# Side-chain changes in a minibinder against the Mucin-19 VWFD domain

The binder covered a patch of β-strands and surrounding loops on the VWFD domain of human Mucin-19, a surface that mixed exposed hydrophobic side chains with acidic loop residues.

Target sequence: GRCKVEGSSLTTFDGVKYNFPGNCHFLAVHNEDWSISVELRPCPSGQTGTCLNSVTLLLNSSVPVDKYVFNSDGTVTNDKIRNQGYYYSDKIQIFNASSSYLQVETYFHVKLQIQIVPVMQLYVSMPPNQFTDTVGLCGSYNNKAEDDFMSSQNILEKTSQAFANSWEMMSCPKGNPSSCI

Starting binder sequence: GEKEKEAFKKRLLALRRESRQLAFKYLKGMMAAGEDDPDVQGLRAEYLRMLAQYRAMKEEFIDRFINN

In silico complex, binder last:
Amino acid sequence: GRCKVEGSSLTTFDGVKYNFPGNCHFLAVHNEDWSISVELRPCPSGQTGTCLNSVTLLLNSSVPVDKYVFNSDGTVTNDKIRNQGYYYSDKIQIFNASSSYLQVETYFHVKLQIQIVPVMQLYVSMPPNQFTDTVGLCGSYNNKAEDDFMSSQNILEKTSQAFANSWEMMSCPKGNPSSCI
Amino acid sequence: GEKEKEAFKKRLLALRRESRQLAFKYLKGMMAAGEDDPDVQGLRAEYLRMLAQYRAMKEEFIDRFINN
Repeated sequence: GRCKVEGSSLTTFDGVKYNFPGNCHFLAVHNEDWSISVELRPCPSGQTGTCLNSVTLLLNSSVPVDKYVFNSDGTVTNDKIRNQGYYYSDKIQIFNASSSYLQVETYFHVKLQIQIVPVMQLYVSMPPNQFTDTVGLCGSYNNKAEDDFMSSQNILEKTSQAFANSWEMMSCPKGNPSSCI
Repeated sequence: GEKEKEAFKKRLLALRRESRQLAFKYLKGMMAAGEDDPDVQGLRAEYLRMLAQYRAMKEEFIDRFINN
């Protein structure tokens, strides 16, 4: 399965599609080894709509905290990354798969494909097994569309909006009125 | 048997759910206040302790009911 974040258009690992024009930071997918969050903002340069502005990958049990922020300009923010380009370690590999895509591969078998050009889009993939079900905007990853809208309060929401808003990590100041409800 | 396995799995998944709730609280705190904030560091310590409990119980489940 593959979770997709394409502006305000989301597709869960289980194939459920919904529209969420959120504002700021939301938990996209989490399991015990890693977390991925997304920053959704009004699109730049006078465009209408919602754009993906950044993606954050956190390796959950690392000491010290190991956090990678993938910015919409294609740069990666992390303490160990001194030069933009390829980064390889025993835990993570980050490289340009093409002129338009950044590829992230981890030792947990989770992979991120991040489109940078023309606009940022996120694609998350991982193999299924009995302990890989997840929480967040990407749904439960249990081949059951019916429970993909599980909220952060363990409530199965009837609307995608209530579900997605429950995974808000932080609101941001904004220059335009939010369409978040 | 199968009843024992299902009862253990239910407890294991309940612990995972609790750890994920604590993880989300930690993640929100880190986003809002930063990883150096003392309250955020406390939340991380709590989360890592619960995660270790979950991992130990998961290992026991696998050892008793998957590999046996």

The 68-residue binder used two helices. Helix 1 laid F24, M30 and M31 across the strands and their surroundings, while helix 2 reached the target loops around V65, E32 and F131.

All structures and outcomes here were computed, and none was measured in an experiment. Each variant was compared with the parent sequence, meaning the best design up to that point, and changes were carried forward only where stated.

## L48->S, L51->H

Predicted binding was unchanged by this helix 2 pair. S48 gave up leucine's contact with target S61, while H51 still lay against target E32, suggesting that neither leucine was essential.

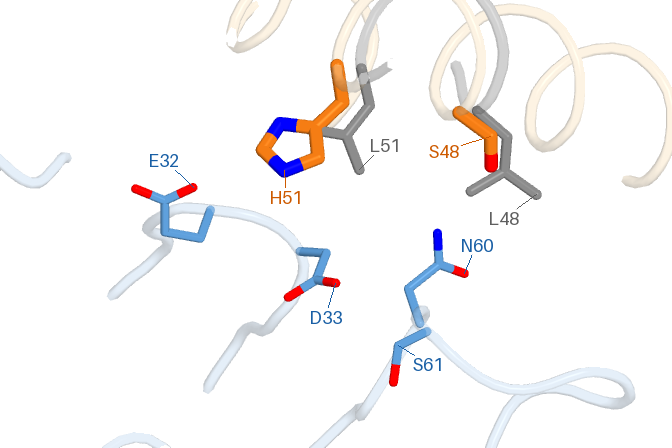
L48->S and L51->H near target E32, N60 and S61, with old side chains gray, new ones orange and target residues blue. Here and below, any dashes link polar atoms that lie close in one sampled model; only those that persist from model to model count as bonds in the text.

## R17->N, A23->Q, F24->Y, R44->L

This variant was predicted to bind far more weakly. Q23 hydrogen-bonded to target H30 and N31, and Y24 traded contact with target M169 for backbone hydrogen bonds at S166 and E168. N17 and L44 only grazed the target. Polar groups may have fitted poorly at the center of the interface, though no change was tested alone.

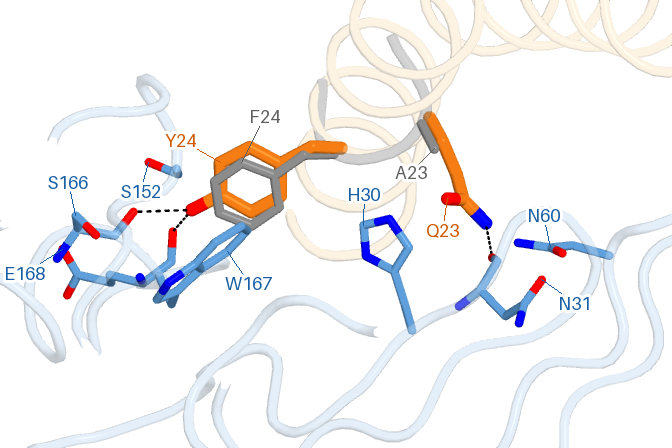
F24->Y and A23->Q with target H30, N31, S166, W167 and E168.

## L13->M, R16->K, R17->T, Y54->V

The variant was expected to bind about as well as the parent sequence. K16 preserved the salt bridge to target D133, and T17 still met target N154. V54 lost tyrosine's contact with target E32, and position 13 stayed clear of the interface.

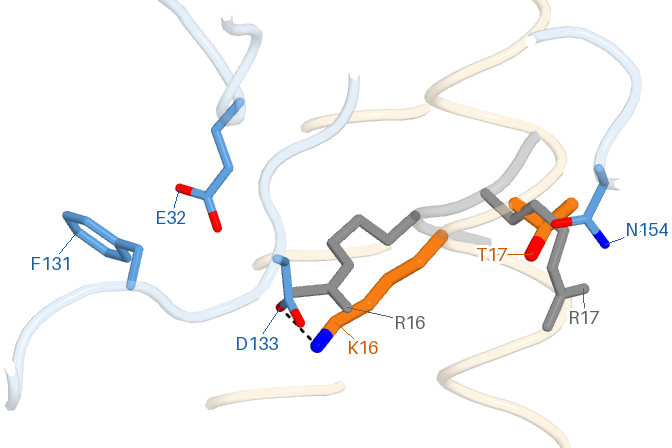
R16->K and R17->T beside target E32, D133 and N154.

## M31->Y, R55->Y, K58->N, I66->Q

Predicted binding stayed level. Y31 added hydrogen bonds to target S37 and T56, but on helix 2, Y55 replaced a salt bridge to target D33 with a hydrogen bond and N58 left target F131. Gains and losses may have cancelled.

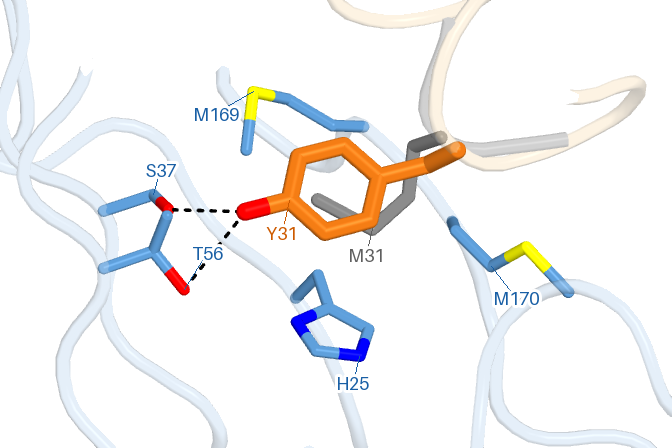
M31->Y among target H25, S37, T56, M169 and M170.

## R17->I, E35->Q, R44->F, Y47->W

These changes made little difference to predicted binding. F44 exchanged arginine's backbone hydrogen bonds for nonpolar contact with target V63 and V65, and W47 settled against target H30 and N60. Binder M30 meanwhile slipped off target L58.

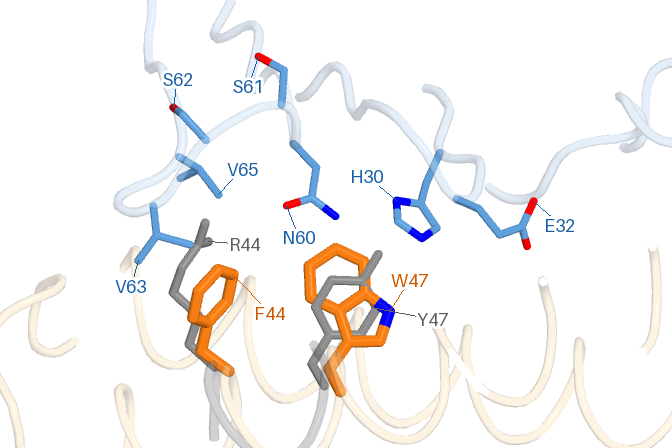
R44->F and Y47->W with target H30, N60, V63 and V65.

## R16->N, L27->F

Predicted binding was about the same. Binder F27 rested on target L27, H30, S35 and L58, which leucine had only brushed. N16 hydrogen-bonded to target D133 without the former salt bridge, possibly offsetting the fuller packing.

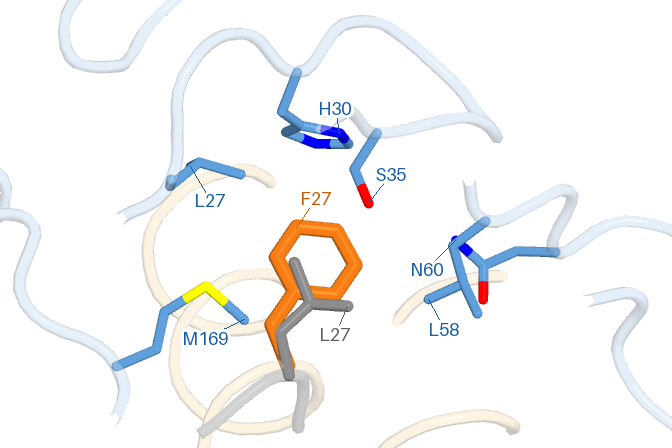
Binder L27->F against target L27, H30, S35 and L58.

## R16->Q, R44->F

The variant was predicted to bind neither more tightly nor more weakly. Q16 lost the salt bridge to target D133, and F44 touched target V65 without arginine's hydrogen bonds. Neither arginine appeared indispensable.

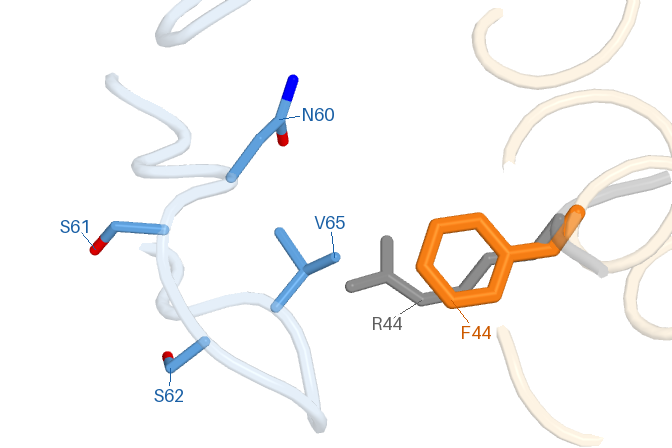
R44->F beside target N60, S62 and V65.

## M30->W, M31->V, R55->K, K58->Y

This variant was expected to be a weaker binder. W30 reached beyond target L58 to V65 and K67, V31 and Y58 kept their predecessors' partners, and K55 retained the salt bridge to target D33 but lost a hydrogen bond to target E32. The contacts did not clearly explain the decline.

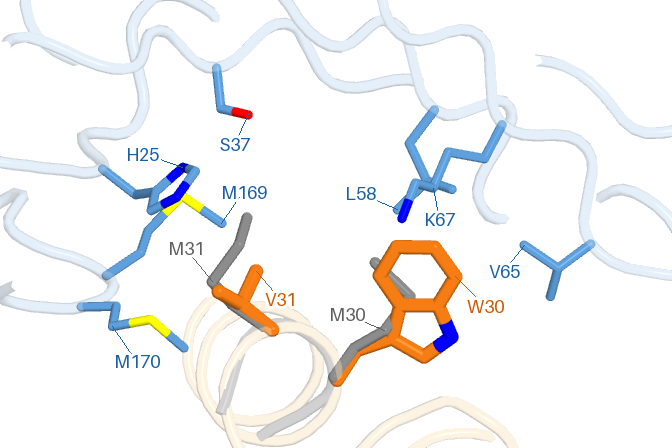
M30->W and M31->V with target H25, L58, V65, K67 and M170.

## R44->L, R55->Y, I62->F

Predicted binding held steady. L44 made only glancing contact with target V65, and F62 stayed on target F131. Y55 hydrogen-bonded to target E32 and D33, suggesting that this acidic loop could accept a neutral donor.

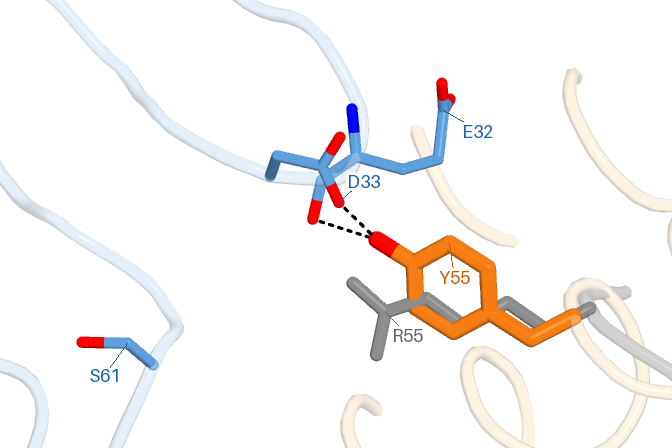
R55->Y next to target E32 and D33.

## L15->K, Y26->W, M30->F, R44->F

The variant was predicted to bind more tightly and became the parent sequence. W26 on helix 1 and F44 on helix 2 both pressed against target N60 and V65, while F30 spanned target L58, V65 and K67. K15 made no lasting contact.

Three rings thus gathered around target V65, plausibly shielding it from water. F44 had appeared twice without a gain, so the cluster, or its helix 1 members, seemed the likelier cause, though no single change was isolated.

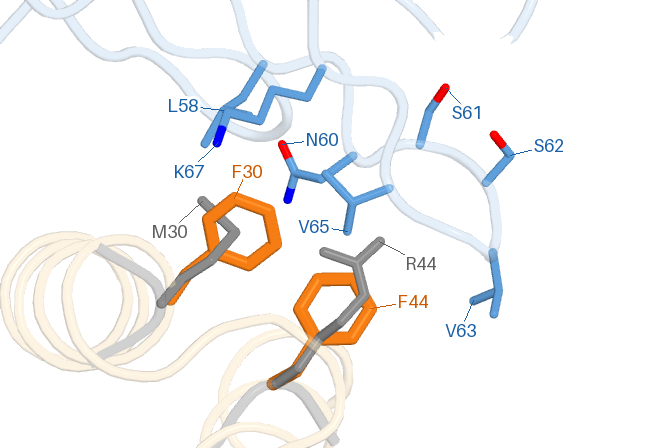
R44->F and M30->F around target L58, N60, V65 and K67.

## R17->Q, R20->H

Predicted binding matched that of the new parent sequence. Q17 added a hydrogen bond to target N154. H20 lost the one to the backbone of target D133 but lay against target H30 and V135.

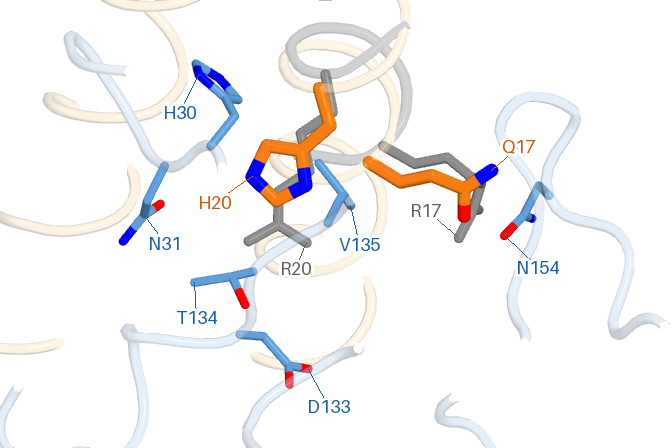
R20->H and R17->Q with target H30, D133, V135 and N154.

## A23->Y, W26->S

Predicted binding was reduced. Y23 gained hydrogen bonds to target S35 and N60, but little S26 no longer reached the target, and binder F30 came off target L58. A thinner aromatic cluster or crowding at position 23 could each have been responsible.

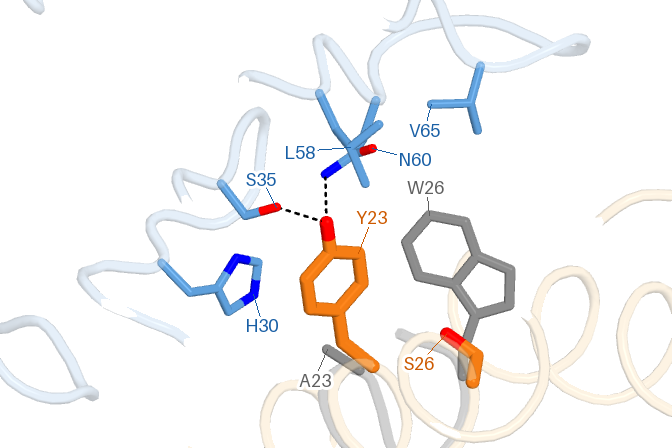
A23->Y and W26->S near target H30, S35, N60 and V65.

## W26->L, F30->K, M31->S

This variant was expected to be a much weaker binder. Neither L26 nor K30 held a stable contact, which removed two of the rings around target V65. S31 left target H25 and hydrogen-bonded to the backbone of target M169, apparently a poor exchange for the lost hydrophobic packing.

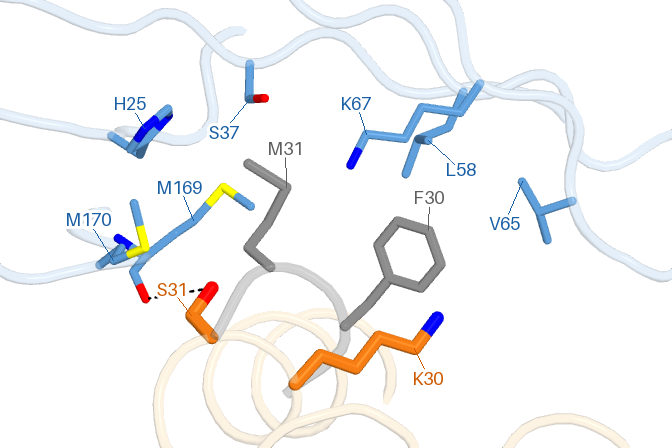
F30->K and M31->S with target H25, L58, V65, K67 and M169.

## R16->Y, R55->Y

Predicted binding was far weaker. The tyrosines made hydrogen bonds, but salt bridges from position 16 to target D133 and from position 55 to target E32 and D33 disappeared. Each arginine had been replaceable in variants of the starting binder, so losing both charges may have mattered, as may the ring at position 16.

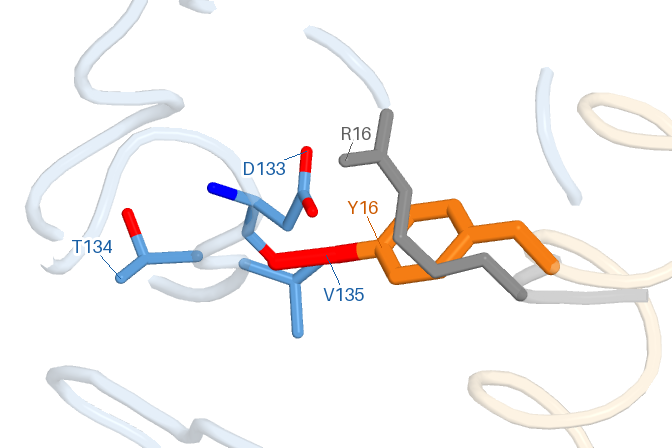
R16->Y beside target D133, T134 and V135.

## R20->V, A23->Q, K28->W

With these helix 1 changes, the binder was predicted to bind more weakly. V20 lost the hydrogen bond to the backbone of target D133, and binder R16 lost its salt bridge there. W28 added contact with target M170, and Q23 again bonded to target H30 and N31. Every variant that enlarged A23 had fared worse, hinting at limited room.

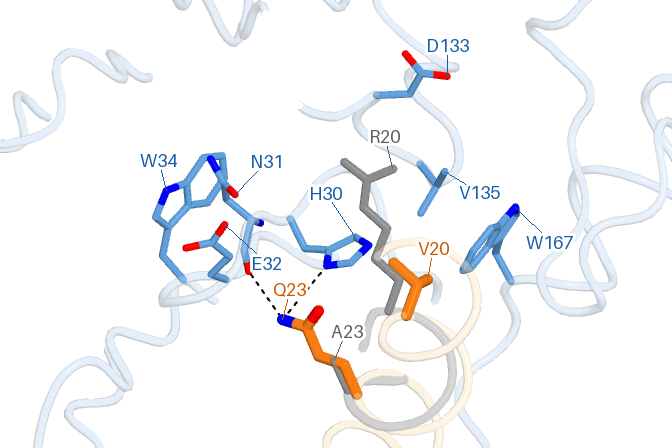
R20->V and A23->Q with target H30, N31, D133 and V135.

## E35->Q, F61->Y

Predicted binding was slightly improved, and both changes were carried forward. Q35, in the loop between the helices, kept glutamate's contacts with target P64 and V65, and Y61 stayed on target F131. Binder Y47 gained a hydrogen bond to target H30, but the changed residues' own contacts did not explain the small gain.

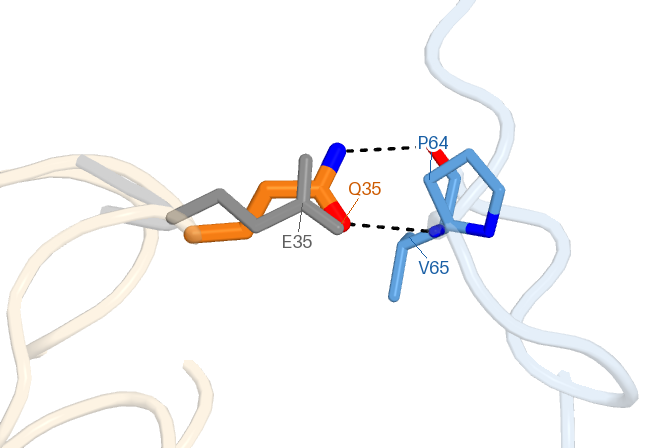
E35->Q against target P64 and V65.

## R17->V, R20->N, K58->R

This variant was expected to be a stronger binder and replaced the parent sequence. V17 still touched target N154, N20 kept target V135 while releasing D133, and R58 retained lysine's salt bridge to target E32 and contact with F131. Shorter side chains on helix 1 may have eased repulsion near binder R16, but the contacts left the cause open.

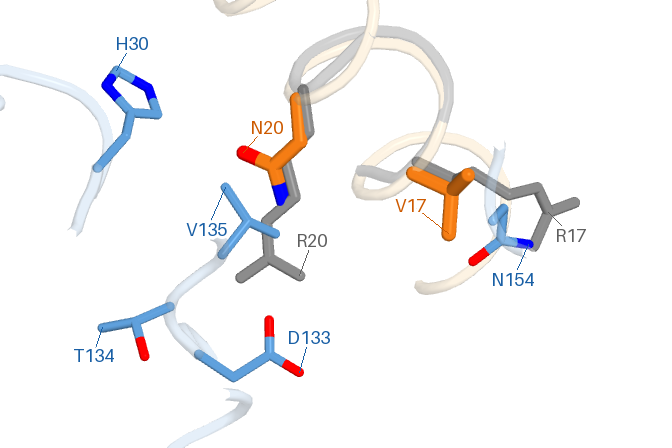
R20->N and R17->V near target D133, V135 and N154.

## R16->K, M31->F, Y54->V, N68->Q

No clear shift in predicted binding followed. K16 maintained the salt bridge to target D133, and F31 added target T56 to methionine's partners. V54 and Q68 made no lasting contact.

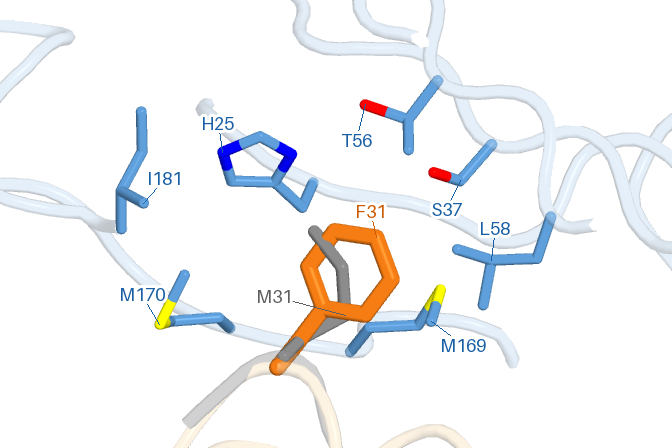
M31->F among target H25, T56, M169 and M170.

## V17->N, G29->A, M31->A, R49->K

Predicted binding was essentially unaltered. A31 kept only target M170, N17 merely brushed target N154, and positions 29 and 49 lay outside the interface. Bulk at position 31 therefore seemed dispensable with the aromatic cluster intact.

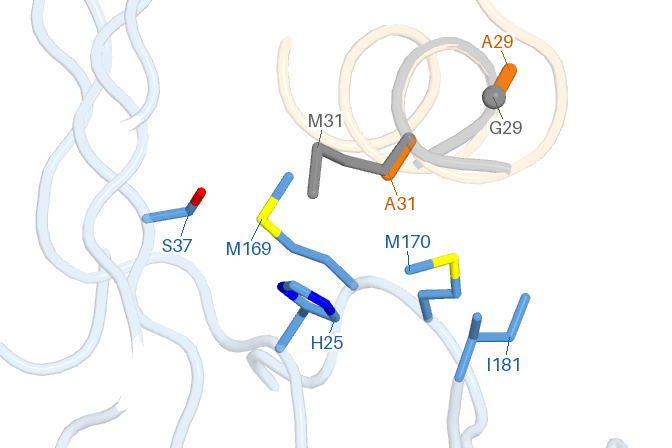
M31->A and G29->A with target H25, M169 and M170.

## The design after R17->V, R20->N and K58->R

The best design combined these three changes with L15->K, Y26->W, M30->F, E35->Q, R44->F and F61->Y. It was predicted to bind far more tightly than the starting binder, with a confidently modelled interface.

Final sequence: GEKEKEAFKKRLLAKRVESNQLAFKWLKGFMAAGQDDPDVQGLFAEYLRMLAQYRAMREEYIDRFINN

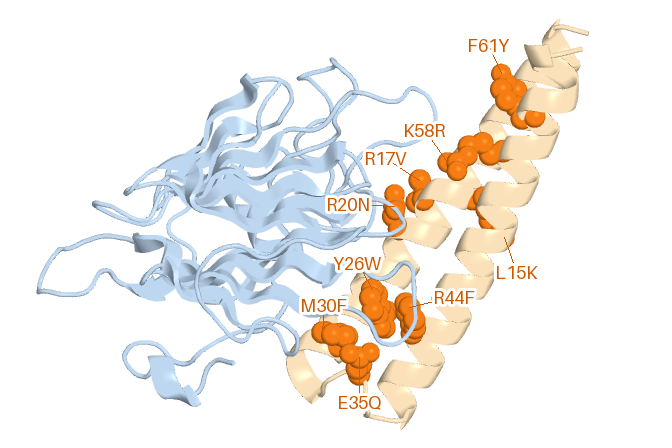
The whole final complex, with the target pale blue, the binder pale orange and side chains that differ from the start as orange spheres.

## What the predictions favored

The predictions favored aromatic side chains at binder positions 26, 30 and 44, together covering target L58, N60, V65 and K67. At the center, they favored keeping a small A23 against target H30 and a nonpolar F24 on target L27, W167 and M169, although both were only ever changed alongside other residues.

At the acidic loops, the best design paired positive charges at binder positions 16, 55 and 58 with target D133, E32 and D33, while binder Y61 and I62 covered target F131. Positions 17 and 20 did not need arginine, and position 31 accepted both small and large side chains.

The changes to avoid were stripping the rings from positions 26 and 30, enlarging position 23, and replacing both R16 and R55 with tyrosine. Added hydrogen bonds often accompanied weaker predicted binding, so they were a poor guide on their own.